# Side-chain substitutions in a nanobody against the toxin RelE

The starting design is a nanobody (VHH) modelled against the bacterial addiction module toxin RelE, with its CDR3 loop lying across the target's N-terminal strand and a neighboring helix.

Target sequence: MYKIELSNLAGKELEKIYRSDPKLYSRFITVIESLKIAPLQGKCLKGKLKGDYSFLVGDYRIIYTIHKYRLLVYIIDLGHRGEIYRQRS

Starting nanobody: QVQLQESGGGLVQPGGSLRLSCAASGFTFSSYNMYWVRQAPEKGLEWVSTINGVDGTTYYKDSVKGRFTVSRDNAKNTLYLQMNSLKPEDAAQYYCARFVSPFSDEEYRGQGTQVTVSS

Structure prediction before any mutation:
Amino acid sequence: MYKIELSNLAGKELEKIYRSDPKLYSRFITVIESLKIAPLQGKCLKGKLKGDYSFLVGDYRIIYTIHKYRLLVYIIDLGHRGEIYRQRS
Amino acid sequence: QVQLQESGGGLVQPGGSLRLSCAASGFTFSSYNMYWVRQAPEKGLEWVSTINGVDGTTYYKDSVKGRFTVSRDNAKNTLYLQMNSLKPEDAAQYYCARFVSPFSDEEYRGQGTQVTVSS
Repeated sequence: MYKIELSNLAGKELEKIYRSDPKLYSRFITVIESLKIAPLQGKCLKGKLKGDYSFLVGDYRIIYTIHKYRLLVYIIDLGHRGEIYRQRS
Repeated sequence: QVQLQESGGGLVQPGGSLRLSCAASGFTFSSYNMYWVRQAPEKGLEWVSTINGVDGTTYYKDSVKGRFTVSRDNAKNTLYLQMNSLKPEDAAQYYCARFVSPFSDEEYRGQGTQVTVSS
């Protein structure tokens, strides 16, 4: 099984979700844990994010990378699809 | 409060079968991945099988593939392990488990149920 590590950014976003929508938080937790078992179920990204993966959770998404030799899934970011990209650009 | 209670262990001859059950309470069982782990005397804890909470996909340790079947009944909050063609090396205390969180190796486990395989 893979280990899960969470970036500081993704951790802050997950905490916001926990405070505002505990049901959505539970969905995120279940999906993230499933990546320990089957990390390749996400969409493989192209371009600037080549080598990274995306997994949709309703109106939200998780961006992560897989370090196969370390058996590690690193959660780079998560949040609402529209808001997270607009805030970054 | 998360509670897990295993049952169905016992003494069986090599080649025999047992069906383990795990009664779960204190959490939304259908939303969680569930695990079977085992511990033989003087050995560490060993992963045996997983059933995915999202889509029901099953995973097995290589040495038990084809002999063991994990399943769940979400209406009864119960996890099962059907063990066929039991071997002496399968003798262990069997636990059902759930991770505390996906970000740690800590887990909730029950008290376990003993499986003994002897001629």

Residues are numbered sequentially along each chain, without an antibody scheme. In CDR3, Phe99, Pro102 and Phe103 cover a largely nonpolar patch of the target. Binder Tyr35 and Trp47 rest on target Met1, and binder Tyr59 meets target Ile37.

Every structure and binding outcome here comes from prediction, and none has been measured. Each mutant is made from, and compared with, the best design so far, called the template.

## 1. N33Y

Asn33 in CDR1, which only grazes target Glu33 and Ser34, becomes tyrosine. Predicted affinity falls, and the starting design remains the template. The mutant has no reliable pose, possibly because the ring is too bulky to sit beside the helix.

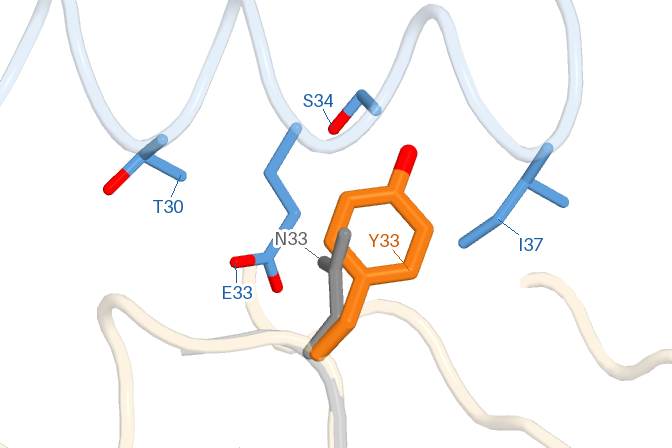
N33Y is overlaid on the template pose, with the old side chain gray, the new one orange, and target Thr30, Glu33, Ser34 and Ile37 blue. Throughout, dashed lines are the polar contacts of just the one model drawn; some don't hold up in repeat predictions, and the text doesn't count them.

## 2. D105Y

Tyrosine replaces CDR3 Asp105, which lies just within reach of target Lys3. The substitution is computed to be unfavorable and is dropped. No dependable binding mode emerges, and the loss of a negative charge near the lysine may be responsible.

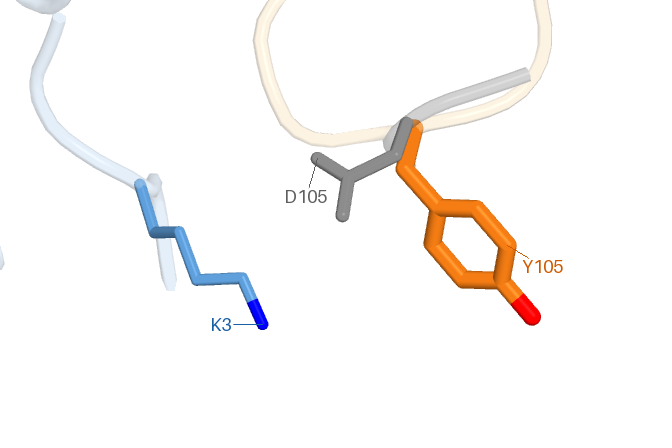
D105Y is overlaid on the template pose beside target Lys3.

## 3. S101R

Ser101 in CDR3, in marginal contact with target Glu33, becomes arginine. Predicted affinity is essentially unchanged, so the template stays. The arginine finds no lasting partner. Elsewhere, binder Thr50, Asp55 and Asp105 gain polar contacts with target Ser34, Arg27 and Lys36, respectively, while binder Pro102 loses its hold on target Glu33 and Lys36. These changes may cancel.

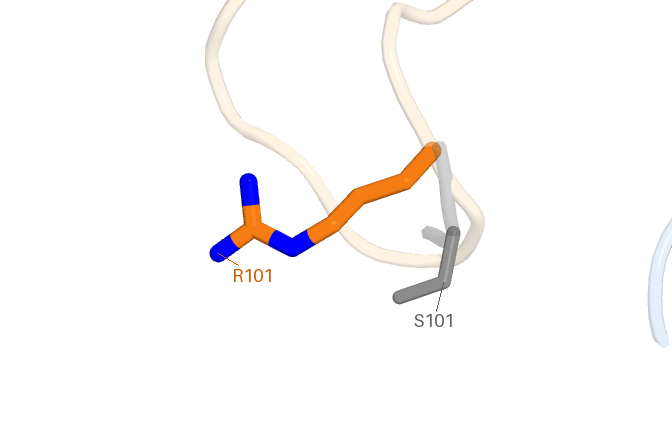
S101R is shown with no target residue near enough to draw.

## 4. Y59F+F99E

CDR2 Tyr59, resting on target Ile37, loses its hydroxyl, and CDR3 Phe99, against target Met1, Glu33 and Lys36, becomes glutamate. The pair is disfavored by the calculation and discarded. The binder can no longer be placed with confidence. A carboxylate near target Glu33 could be repelled, although the two effects cannot be separated.

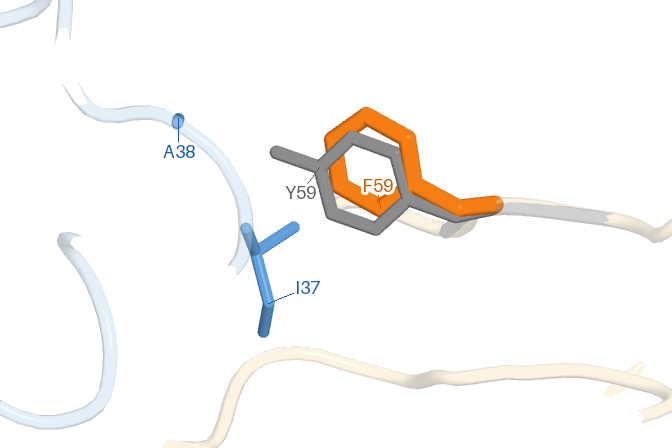
Y59F is overlaid on the template pose near target Ile37 and Ala38.

## 5. V54W

Val54 in CDR2, which only brushes target Thr30, becomes tryptophan. Predicted affinity rises sharply, and this mutant becomes the template. Trp54 lies against target Arg27. The large indole probably spans a gap that valine cannot, offering a flat face to the long arginine side chain.

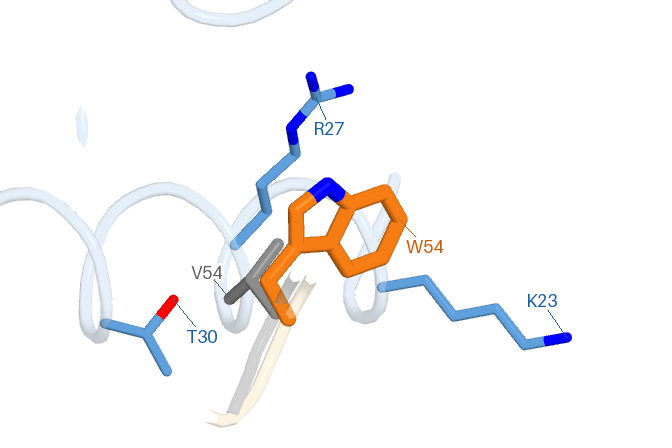
V54W is shown in the mutant's pose with target Lys23, Arg27 and Thr30.

## 6. F103Y

A hydroxyl is added to CDR3 Phe103, which sits among target Ile4, Leu6 and Ile29. The substitution is computed to be strongly unfavorable and is not kept. The mutant lacks a well-defined pose. These aliphatic side chains offer no hydrogen-bond partner, so burying a hydroxyl among them is likely costly.

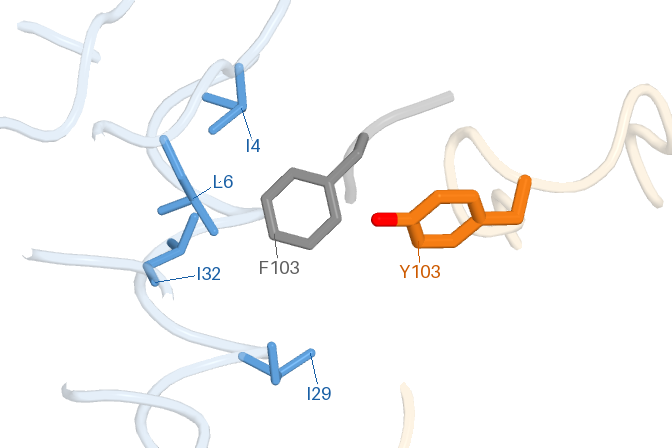
F103Y is overlaid on the template pose among target Ile4, Leu6, Ile29 and Ile32.

## 7. F103L

Leucine now replaces binder Phe103 at its contact with target Ile4, Leu6 and Ile29. The calculation disfavors it, and phenylalanine stays. Leu103 contacts target Ile29, Ile32 and Glu33, with a backbone hydrogen bond to the last. The pose shifts, and binder Tyr35 loses its bond to target Glu33. Leucine is hydrophobic but apparently lacks the reach to hold the strand residues Ile4 and Leu6.

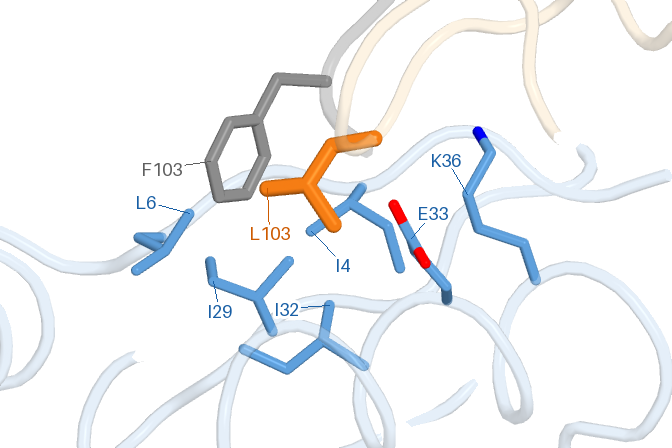
F103L is shown with target Ile4, Leu6, Ile29, Ile32, Glu33 and Lys36.

## 8. D105S

Binder Asp105, which forms a salt bridge with target Lys3 in the current template, becomes serine. Predicted affinity falls steeply, leaving the template in place. No convincing complex is found. Neutral residues both small and large fare worse here, which suggests that the charge matters.

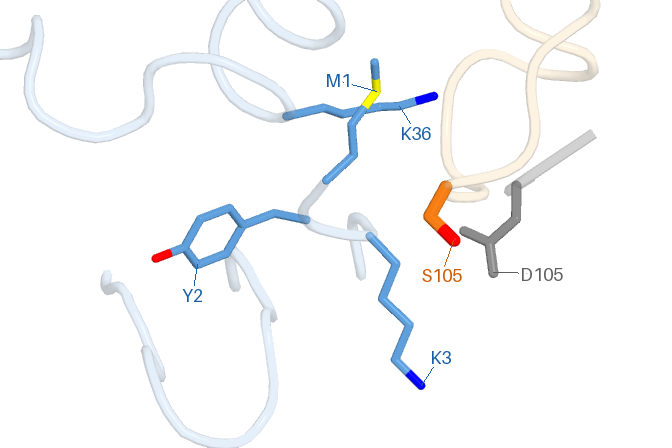
D105S is shown with target Met1, Tyr2, Lys3 and Lys36.

## 9. N33T+Y59D

Threonine replaces binder Asn33, which hydrogen-bonds to the backbone of target Thr30. Aspartate replaces binder Tyr59, which covers target Ile37 and Ala38 and bonds to Gln41. The combination is strongly disfavored by the calculation and set aside. Its pose is uncertain. Both new side chains may be too short to keep the old contacts, but neither can be blamed alone.

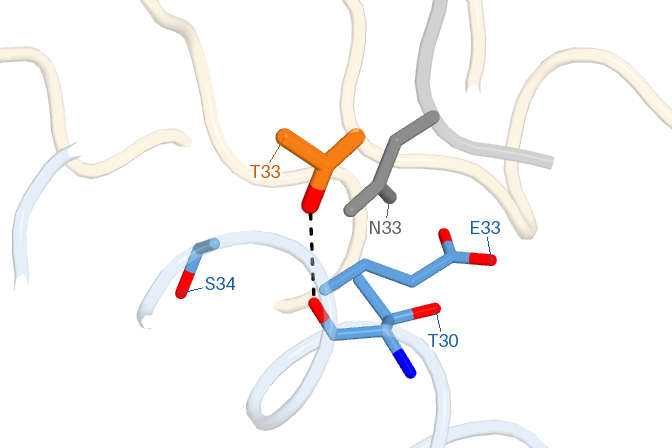
N33T is shown with target Thr30, Glu33 and Ser34.

## 10. E107L

Glu107 in CDR3, which has no persistent contact with the target, becomes leucine. The substitution is computed to be favorable and joins V54W in the template. Leu107 has no steady partner either, so contacts do not explain the gain. An effect on loop shape or overall charge is possible.

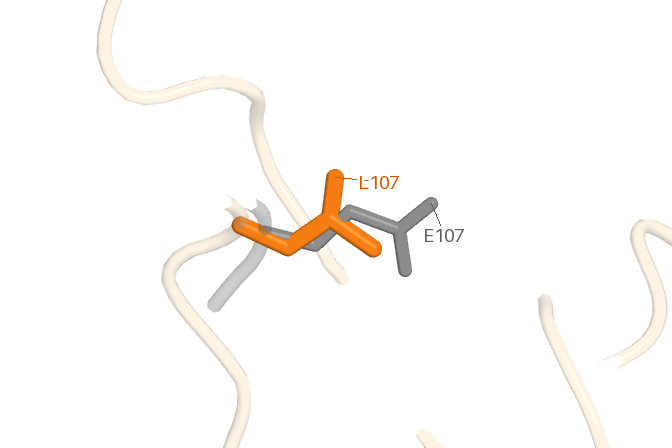
E107L is shown with no target residue in drawing range.

## 11. Y35N+F99R

CDR1 Tyr35, now hydrogen-bonded to target Glu33, becomes asparagine, while binder Phe99, against target Met1, Glu33 and Lys36, becomes arginine. Predicted affinity falls by a wide margin, and neither substitution is kept. In a shifted pose, Asn35 loses touch with the target. Arg99 still meets target Glu33 but brings positive charge close to Lys36, which loses its bond to the backbone of binder Ser104. Repulsion and lost packing may both contribute.

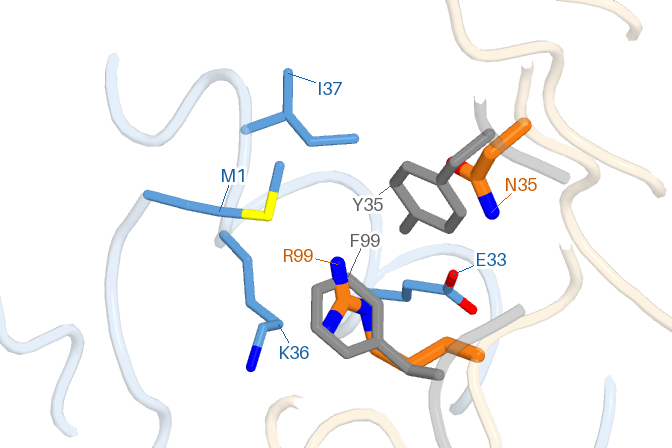
Y35N+F99R is shown with target Met1, Glu33, Lys36 and Ile37.

## 12. Y35H+W54Y

Histidine replaces binder Tyr35 at target Glu33, and tyrosine replaces binder Trp54 at target Arg27. The calculation strongly disfavors this mutant, so the template holds. His35 preserves the bond to Glu33, but Tyr54 moves to target Lys23 and Ser26. With the shift in pose, binder Trp47 and Thr50 leave target Met1 and Ile37. New hydrogen bonds from binder Asn33 apparently do not make up for the lost packing.

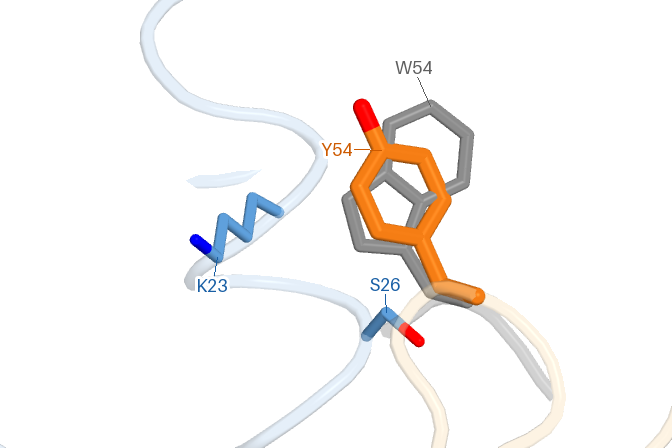
W54Y is shown in the mutant's pose with target Lys23 and Ser26.

## 13. W54Y

Binder Trp54, lying on target Arg27, becomes tyrosine with no other change. Predicted affinity falls, and tryptophan is retained. Tyr54 contacts target Arg27 and Val31, but its smaller ring probably covers the site less well. The milder loss suggests that Y35H adds to the penalty in mutant 12.

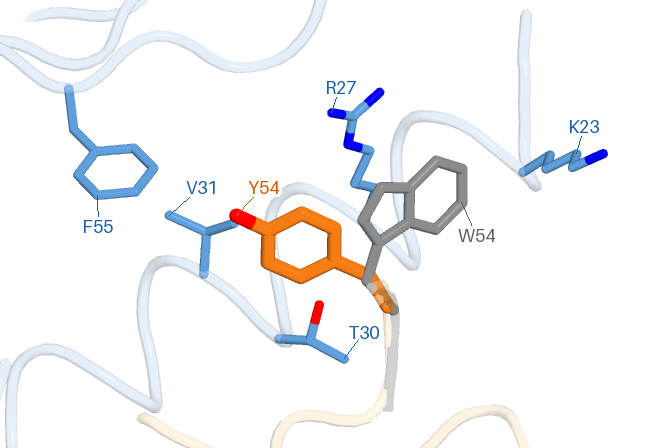
W54Y is shown with target Lys23, Arg27, Thr30, Val31 and Phe55.

## 14. F99Q

Glutamine replaces binder Phe99 against target Met1, Glu33 and Lys36. This is computed to be highly unfavorable and is not carried forward. No trustworthy pose results. Because even a neutral polar residue fares badly, the site probably depends on a ring packing against methionine and the carbon stems of the charged side chains.

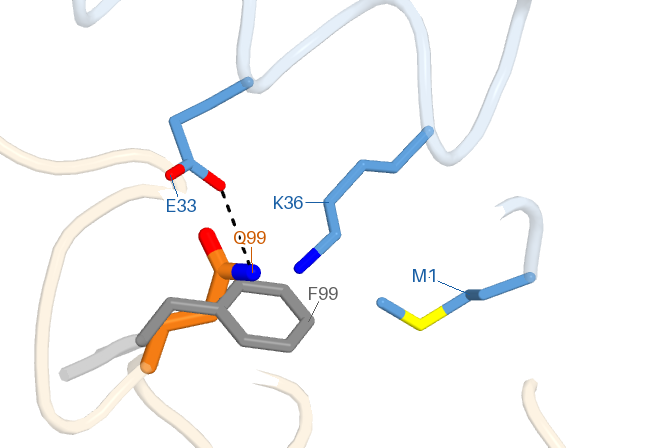
F99Q is shown with target Met1, Glu33 and Lys36.

## 15. W54E

Binder Trp54, in contact with target Arg27, becomes glutamate. The substitution is disfavored by the calculation, and the template is unchanged. Glu54 both touches Arg27 and forms a salt bridge with it. A charge pair that must compete with water seems to be worth less here than the broad indole surface.

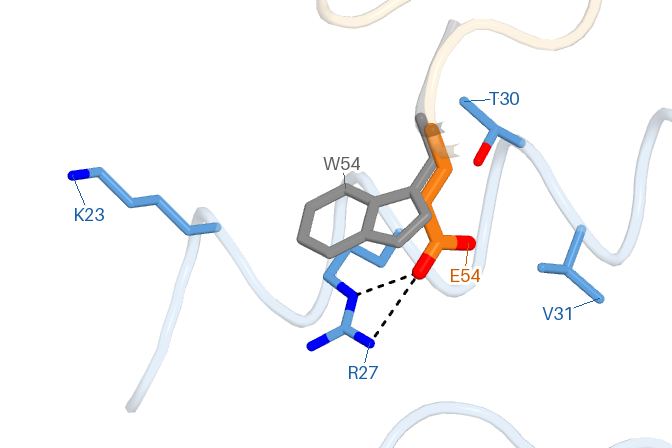
W54E is shown with target Lys23, Arg27, Thr30 and Val31.

## 16. D55E+P102L

CDR2 Asp55, which has no stable partner, becomes glutamate. CDR3 Pro102, which rests on target Ile29 and Glu33 and bonds through its backbone to Lys36, becomes leucine. Predicted affinity rises, and both substitutions enter the template.

Glu55 forms a salt bridge with target Arg27, while Leu102 contacts target Ile4, Ile32 and Glu33 and keeps the backbone bond. Binder Trp54 also gains target Lys23 and Ser26, although binder Phe103 loses target Ile29 and binder Asp105 loses a bridge to Lys36. Longer reach plausibly helps at either position, but neither substitution is tested alone.

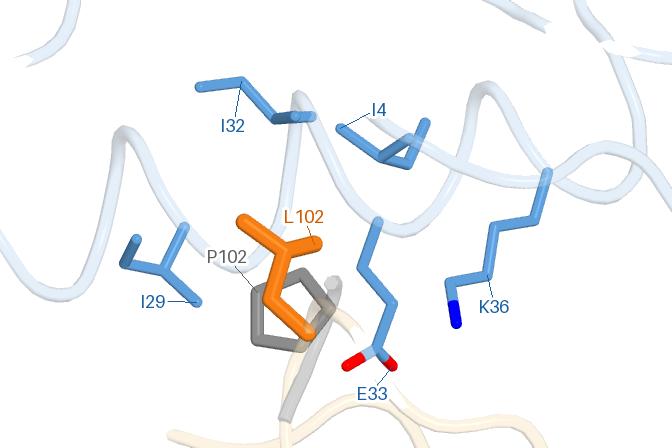
P102L is shown with target Ile4, Ile29, Ile32, Glu33 and Lys36.

## 17. Y59F+L102G

Binder Tyr59, which lies along target Ser34, Ile37 and Ala38 and bonds to Gln41, becomes phenylalanine. Binder Leu102, against target Ile4, Ile32 and Glu33, becomes glycine. The pair is computed to be strongly unfavorable and is discarded. The complex has no clear arrangement. The missing hydroxyl, lost nonpolar packing and a looser CDR3 could each contribute.

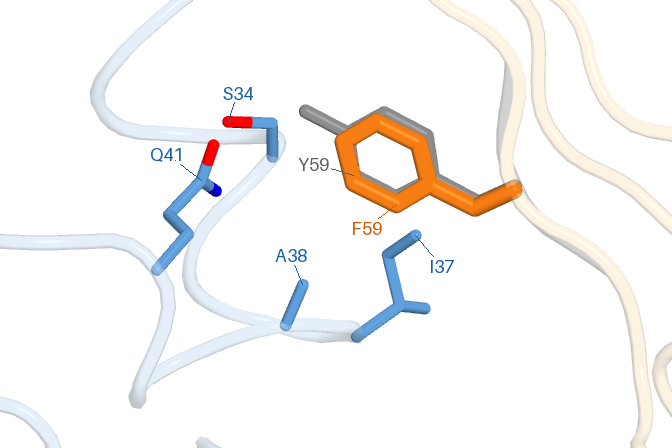
Y59F is overlaid on the template pose near target Ser34, Ile37, Ala38 and Gln41.

## The resulting design

The best design is mutant 16, which carries V54W+D55E+P102L+E107L. The calculation strongly favors it over the starting nanobody and predicts its interface with confidence.

Final nanobody: QVQLQESGGGLVQPGGSLRLSCAASGFTFSSYNMYWVRQAPEKGLEWVSTINGWEGTTYYKDSVKGRFTVSRDNAKNTLYLQMNSLKPEDAAQYYCARFVSLFSDELYRGQGTQVTVSS

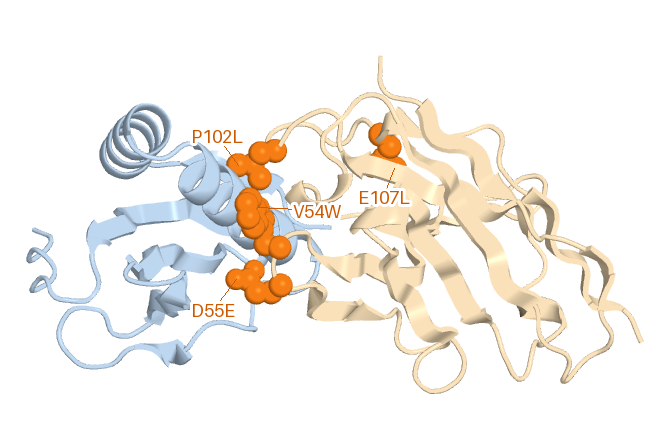
The final complex has the target in pale blue and the binder in pale orange, with side chains that differ from the start as orange spheres.

## What the target wants from a binder

The predictions favor a hydrophobic CDR3 core over the target's strand and helix: binder Phe99 against target Met1, Glu33 and Lys36, Leu102 against Ile4 and Ile32, and Phe103 against Ile4 and Leu6. They also favor a large aromatic at binder position 54, beside target Arg27, where tryptophan outperforms valine, tyrosine and glutamate.

Polar contacts surround this core in the model. Binder Asp105 and Glu55 pair with target Lys3 and Arg27, and the CDR3 backbone bonds to target Lys36. Binder Asn33, Tyr35 and Tyr59 hydrogen-bond to the target's Thr30 backbone, Glu33 and Gln41, respectively. The evidence for binder positions 35, 55, 59 and 102 comes only from paired substitutions, and leucine at 107 is favored without a steady contact.

The predictions argue against polar or charged residues at binder position 99, a hydroxyl or smaller side chain at 103, a bulky ring at 33 and loss of the acid at 105. They also disfavor trading aromatic packing for a charge, even where a target residue of opposite charge lies close by.